The target is a DUF7674 domain-containing protein from the Chryseobacterium group.

Target sequence: MNYKEAVSEIIKVIPQSKKDFSETYISNNPYMVINTFLRYIKKSIQENNNEVIQQYFQKMNDLYEKGDAALKNAVENVFIYSLDSLTFSCKAVRRQEIFSMLSLSLNKKYLHQVYKSGL

Starting binder, the first reference: SLSIEERIDDIEELFNIAREKLAGRDDENAESLLRGLQEVISALDDEDDDDEQLEEIKERIEELLERIEDN

The predicted pose of the binder on its target:
Amino acid sequence: MNYKEAVSEIIKVIPQSKKDFSETYISNNPYMVINTFLRYIKKSIQENNNEVIQQYFQKMNDLYEKGDAALKNAVENVFIYSLDSLTFSCKAVRRQEIFSMLSLSLNKKYLHQVYKSGL
Amino acid sequence: SLSIEERIDDIEELFNIAREKLAGRDDENAESLLRGLQEVISALDDEDDDDEQLEEIKERIEELLERIEDN
Repeated sequence: MNYKEAVSEIIKVIPQSKKDFSETYISNNPYMVINTFLRYIKKSIQENNNEVIQQYFQKMNDLYEKGDAALKNAVENVFIYSLDSLTFSCKAVRRQEIFSMLSLSLNKKYLHQVYKSGL
Repeated sequence: SLSIEERIDDIEELFNIAREKLAGRDDENAESLLRGLQEVISALDDEDDDDEQLEEIKERIEELLERIEDN
């Protein structure tokens, strides 16, 4: 799955994102694609909408599993890197609930990033 | 369509991620992200080639890439 196919997959779960991905600078760069998806995830967390958060995390898990090297890199370096920031204002139980939505593969990438930073 | 300010905000978000990766000594992933941002800015220059903020970010990206290469 390349980043153009990822745009199609994101629009399937977030139809209103179609207008964002009509912008060439967004749709033609895997980092911008994942960052744009991340903005919707951030909004769903702020709105405390668990069903939507779960749906978006399931889609992100699928993008990572099926993604090519460029798409996997973007998910790791934009989405996984930003997880602490995304959940900064969440209480511990809430943060654990959100992190439980990650696939095993993405959870491993998050833990690897934390160990690499010396936490 | 998005304003030039909104487009710059998107670029700055990713640029800040790259800066944080450099501070954490993740030079390889920071470089990959910075080079991706160069491609984004090139696409925008076709639309808004007179914008001073875009030129400033472009220069900051080049500076960080030079620092990575020198290390």

All structures and binding changes here are computed predictions, not laboratory measurements.

D26R ranks far lower than the starting design. The binder's D26 sits in a loop with no lasting target contact, yet with arginine there the binder can no longer be placed reliably. The contacts do not explain the drop.

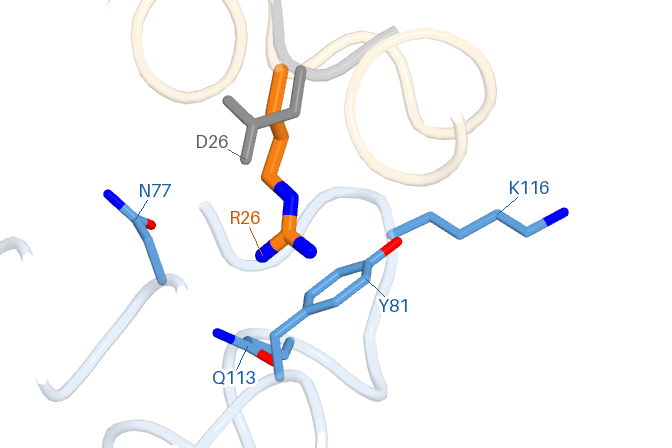
D26R near target N77, Y81, Q113 and K116, with the old side chain in gray, the new one in orange and target residues in blue. Here and below, any dashes link polar atoms that lie close in one sampled model; the description keeps to bonds found in a majority of the models.

V40A is predicted to boost binding and becomes the reference. In the binder's second helix, V40 rests against target Y25, N29 and M32, and alanine keeps Y25 and M32. Nearby, binder E39 gains a backbone hydrogen bond with target N28, and binder A43 settles against target T24 and Y25. The smaller side chain probably lets this helix sit closer to the target.

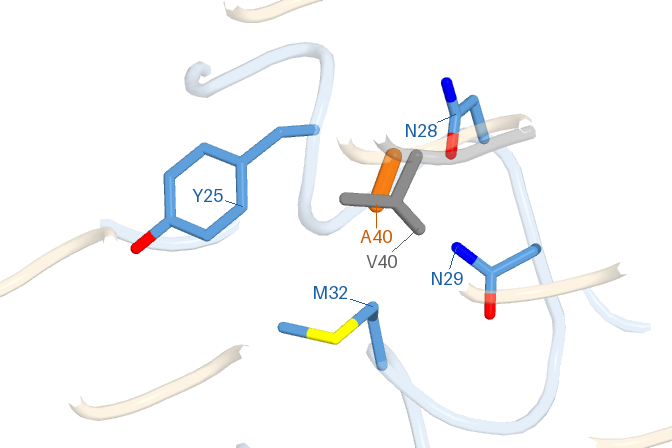
V40A with target Y25, N28, N29 and M32.

D26R, now on the V40A background, is predicted to weaken binding. The aspartate only grazes target N77, whereas the arginine lies against target K116. Bringing these positive charges together may cost more than the added packing returns.

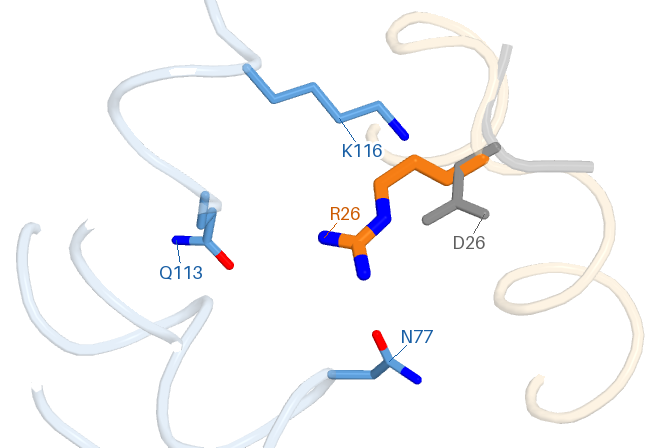
D26R with target N77, Q113 and K116.

R7E+I11E is predicted to diminish binding sharply. In the reference's first helix, R7 forms a salt bridge with target E23 and leans on target Y25, while I11 meets target M32. The variant has no reliable bound arrangement. A glutamate facing another glutamate and a charge on a hydrophobic patch are both plausible causes, but their effects cannot be separated.

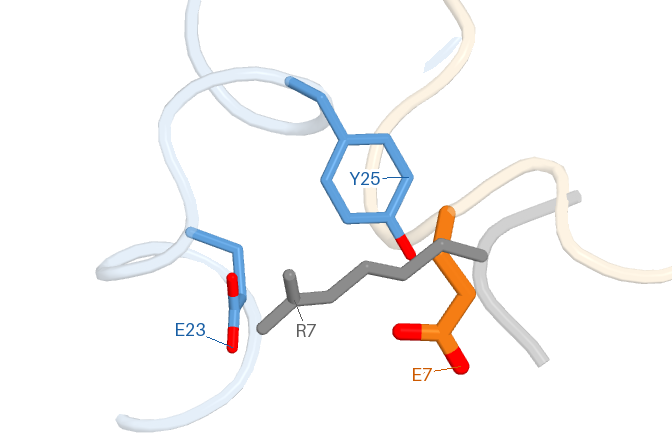
R7E with target E23 and Y25, the variant superimposed on the reference pose.

L2V leaves predicted binding essentially unchanged and is not kept. In the binder's N-terminal loop, leucine brushes target E23 and Y25, and valine makes fuller contact with E23. That packing seems to count for little.

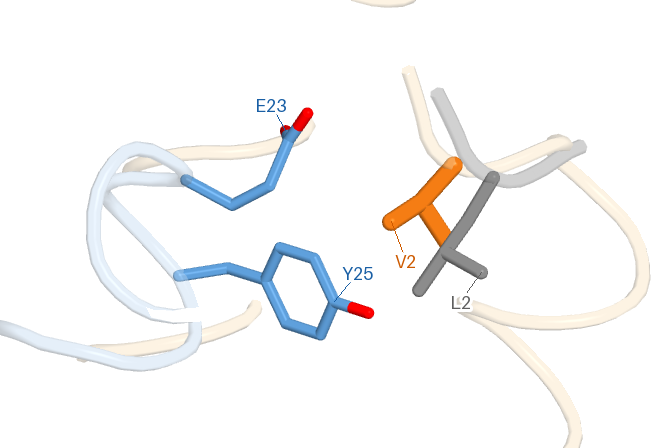
L2V with target E23 and Y25.

K21H ranks about level with the reference, which stays. K21, in the binder's first helix, lies against target N77 and hydrogen-bonds to it. Histidine bonds to the backbone of N77 and also contacts target Y81. Meanwhile, binder I17 loses Y81, binder E20 trades its hydrogen bond to Y81 for a backbone one, and binder E13 loses its bond to target N35. Gains and losses may cancel.

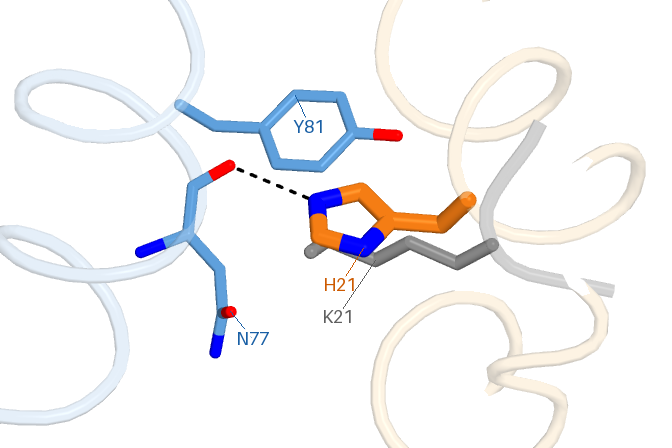
K21H with target N77 and Y81.

E13L+L14K ranks far lower. In the reference's first helix, E13 hydrogen-bonds to target N35, and L14 nestles among target Y31, M32, N35 and V78. With both replaced, the binder's placement becomes uncertain. Putting a lysine in that largely hydrophobic site is a likely cost, though removing the polar group at position 13 may contribute.

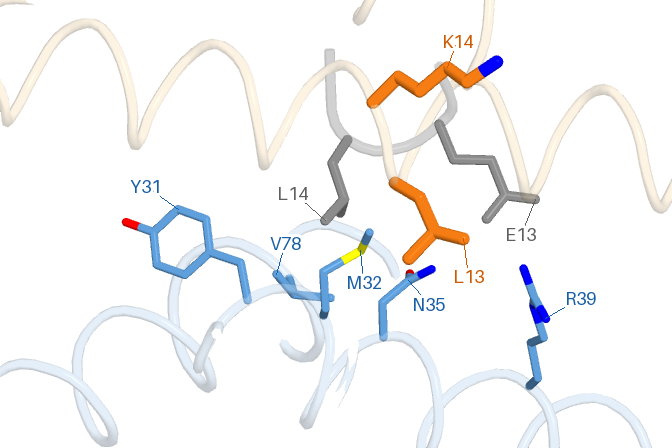
E13L+L14K with target Y31, M32, N35, R39 and V78.

With D10F+A40G, predicted affinity decreases greatly. D10, in the binder's first helix, hydrogen-bonds to target Y25 and forms a salt bridge with target R39. Phenylalanine spreads across target Y25, M32, N35, T36 and R39 but makes neither polar interaction. Glycine removes the methyl group that met target Y25 and M32, and it also tends to destabilize helices. Binder I11 loses target M32, and binder L14 loses target Y31. Either replacement could be responsible.

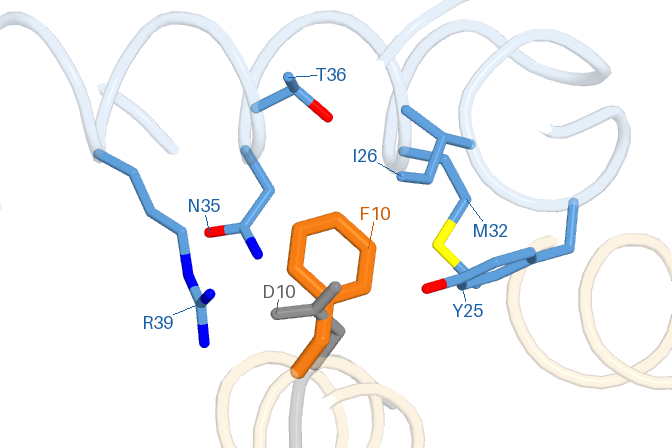
D10F with target Y25, I26, M32, N35, T36 and R39.

K21Y is predicted to bind much more weakly. Locally, tyrosine keeps a hydrogen bond to target N77 and adds contact with target Y81, while binder D26 gains a salt bridge to target K116. Farther along the first helix, however, binder D10 and L14 lose their packing against target Y25 and M32, respectively, and binder E13 loses its bond to target N35. The large ring may fit at the expense of the wider interface.

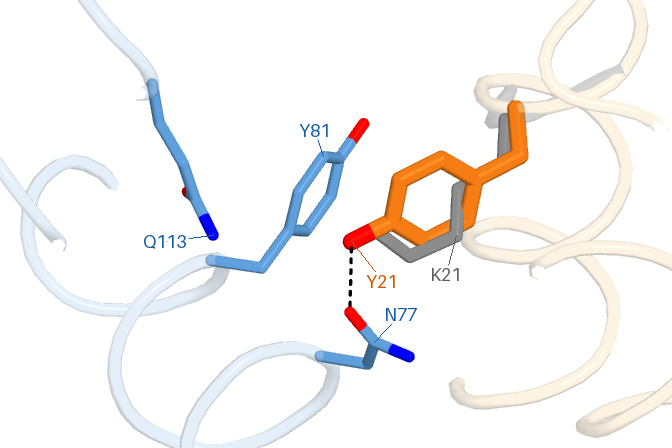
K21Y with target N77, Y81 and Q113.

R7K+E20R makes no clear difference to predicted binding and is not carried forward. Lysine preserves the salt bridge to target E23 and the contact with target Y25. At position 20 in the binder's first helix, arginine still rests on target Y81 but lacks glutamate's hydrogen bond, suggesting that this bond is dispensable.

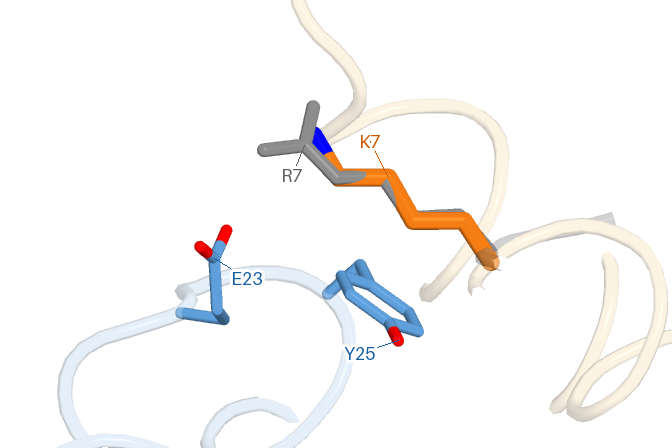
R7K with target E23 and Y25.

R7K+L22I is predicted to strengthen binding, and both replacements join V40A in the reference. Binder K7 again keeps arginine's contacts with target E23 and Y25. Position 22, in the binder's first helix, has no lasting target contact as either leucine or isoleucine. Elsewhere, binder I11 loses target M32 and binder S32 loses its hydrogen bond to target Y31, so the contacts do not explain the gain. L22I might adjust the binder's own packing, but neither replacement is tested alone.

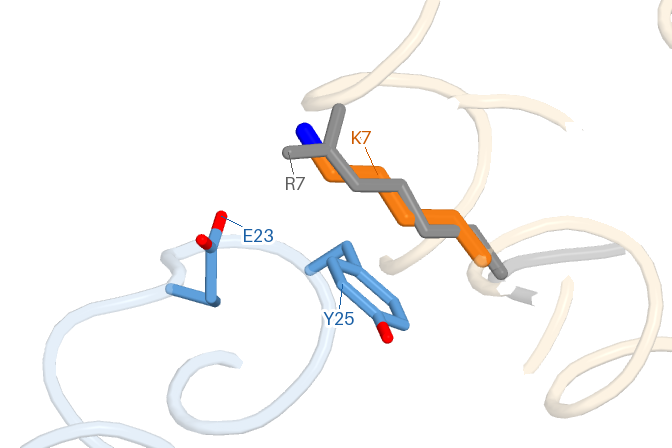
R7K beside target E23 and Y25.

K21Y+G36S ranks far below the new reference. Tyrosine keeps lysine's contacts with target N77 and Y81 and adds a hydrogen bond to the N77 backbone. In the second helix, serine retains glycine's backbone bond to target N29, bonds to it through the side chain too, and touches target Y31. Yet binder E39 loses its bond to target N28, and binder A40 loses target Y25. Serine may hold that helix away, although K21Y alone has already produced a large predicted loss.

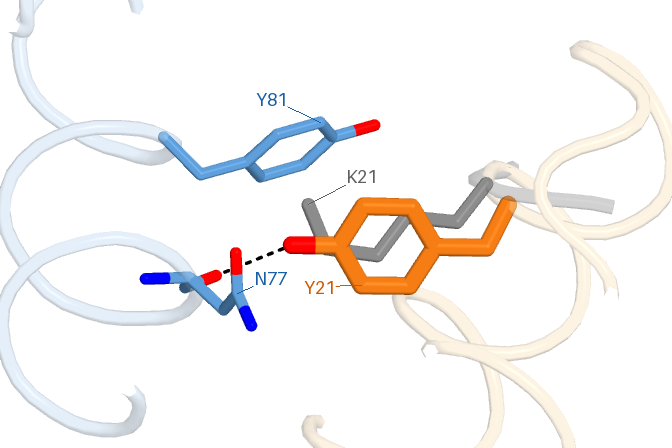
K21Y with target N77 and Y81.

K21Y+E69K is predicted to diminish binding greatly. Position 69, in the binder's third helix, makes no persistent target contact before or after. Tyrosine again contacts target N77 and Y81, with the extra bond to the N77 backbone. These contacts do not account for the loss, but the earlier variants make K21Y the likelier cause.

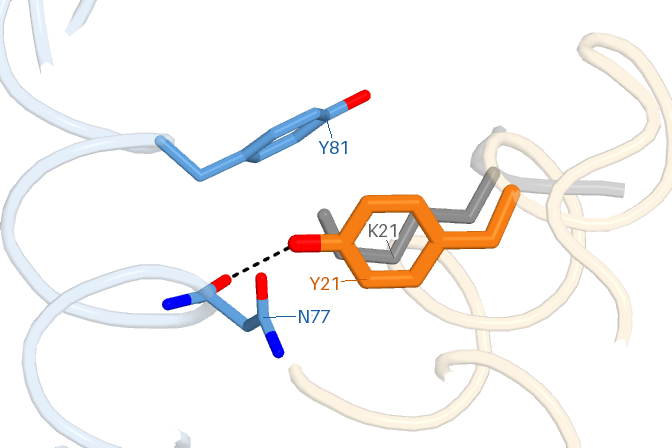
K21Y beside target N77 and Y81.

With L2K+S32K, predicted affinity increases, and the variant becomes the reference. Binder position 2 goes from grazing target E23 and Y25 to placing a positive charge near target R39. In the second helix, S32 rests on target Y31, whereas K32 only skims target Y31 and N73. Neither change looks favorable in itself, but binder E13 gains a salt bridge with target R39. That may underlie the gain, which cannot be assigned to either lysine.

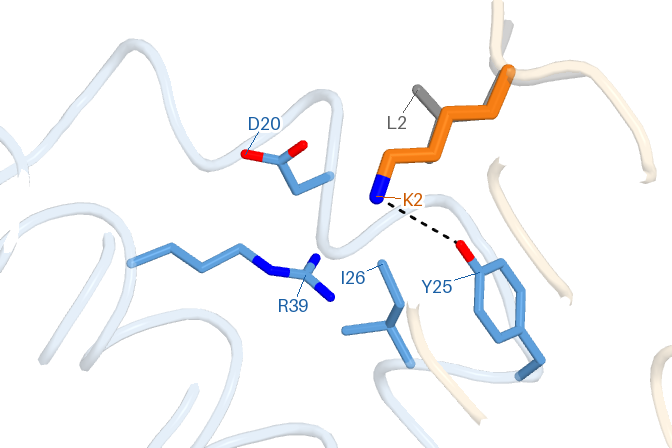
L2K with target D20, Y25, I26 and R39.

E20R+K21Y is predicted to bind far more weakly. Binder R20 stays against target Y81 without glutamate's hydrogen bond, and binder Y21 reproduces lysine's contacts with target N77 and Y81. A new salt bridge from binder K2 to target D20 does not compensate. Since E20R was tolerated alongside R7K, suspicion falls on the tyrosine.

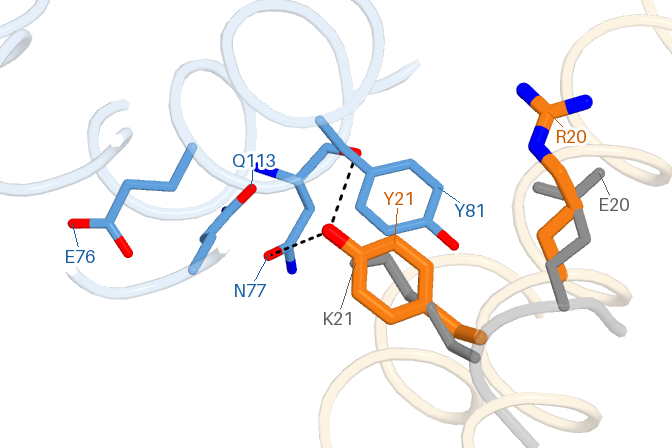
E20R+K21Y with target E76, N77, Y81 and Q113.

E20R+A43V ranks about the same as the reference and is not adopted. Arginine again gives up the hydrogen bond to target Y81 while staying in contact. In the second helix, valine meets target T24 and Y25 just as alanine does, so there appears to be room for a slightly larger side chain.

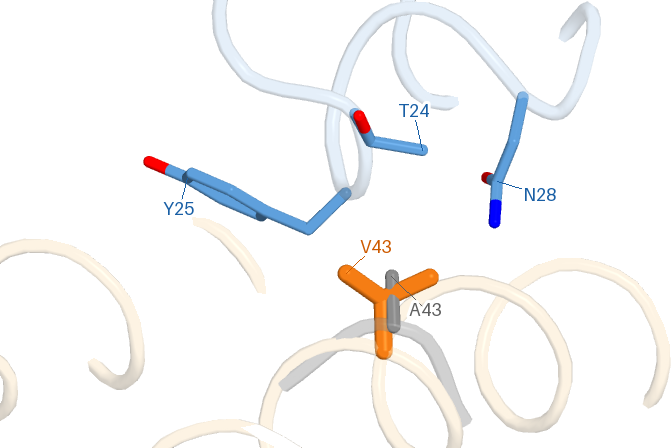
A43V with target T24, Y25 and N28.

K21Y alone, on the current reference, is predicted to weaken binding. Like lysine, tyrosine hydrogen-bonds to target N77 and lies against N77 and Y81, and binder D26 gains a salt bridge with target K116. The first-helix losses seen with the earlier lone K21Y do not recur, so they cannot be the general explanation. The ring may be too bulky or rigid here, but the contacts do not show why.

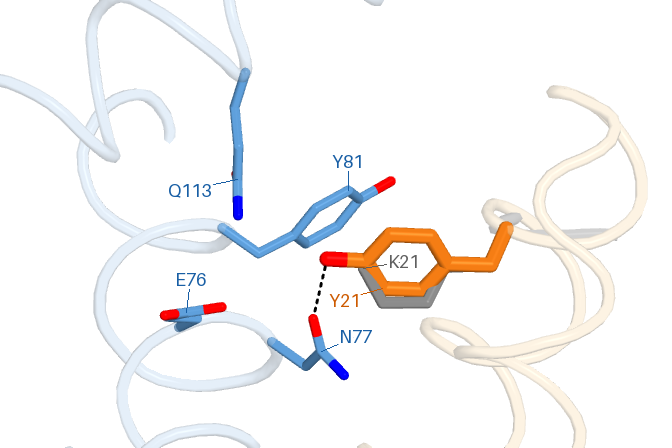
K21Y with target E76, N77, Y81 and Q113.

R19E+D26R ranks lower than the reference. Position 19, in the binder's first helix, has no steady partner on the target with either charge. Binder position 26 shifts from brushing target N77 to brushing target Q113, K116 and S117. Binder K2 gains a salt bridge to target D20, while binder K7 loses its bridge to target E23. The outcome fits the other D26R variants, though R19E may contribute.

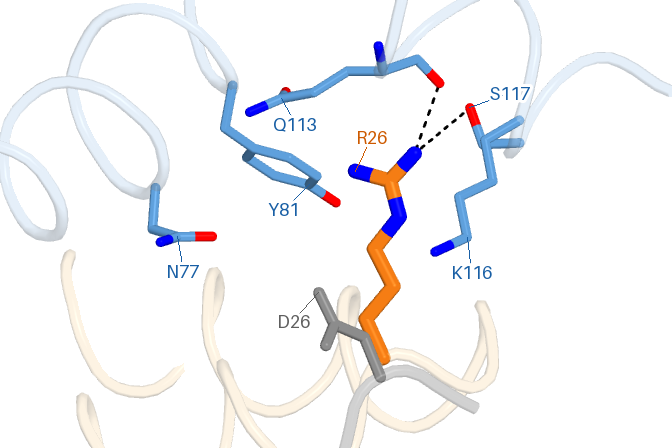
D26R with target N77, Y81, Q113, K116 and S117.

The best design overall carries L2K+R7K+L22I+S32K+V40A. It ranks far higher than the starting binder, and its interface is predicted with confidence.

Final binder: SKSIEEKIDDIEELFNIAREKIAGRDDENAEKLLRGLQEAISALDDEDDDDEQLEEIKERIEELLERIEDN

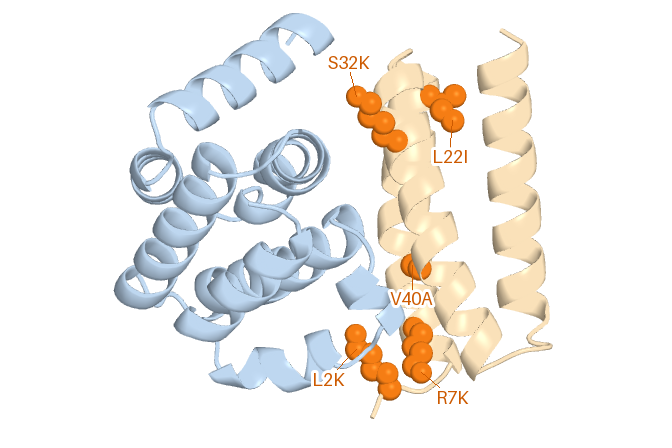
The final complex, with the target in pale blue, the binder in pale orange and side chains that differ from the start as orange spheres.

The predictions favor a binder that lays two helices over the target's Y25, Y31, M32 and V78, covering them with hydrophobic side chains at binder I11, L14, L33, A40, A43 and L44. Position 40 does best small: alanine ranks above valine, while glycine appears only in a pair that ranks far lower. Position 43 accepts alanine or valine.

Around this core, the favored designs keep a positive residue at binder position 7 for target E23, aspartate at 10 for target Y25 and R39, and glutamate at 13 for target N35 and R39. Binder I17, E20, K21 and N29 cover the target's N73, N77 and Y81. Position 20 tolerates arginine, and position 21 takes lysine or histidine. Binder K2, K7, I22 and K32 arrive in favorable pairs, so their individual value is unknown.

The predictions argue most directly against tyrosine at binder position 21 and arginine at 26, near target K116. Paired replacements also caution against charges at 11 or 14, a reversed charge at 7, and an aromatic ring in place of the aspartate at 10. Extra contacts at a replaced residue do not by themselves signal tighter predicted binding, so each replacement needs judging across the whole interface.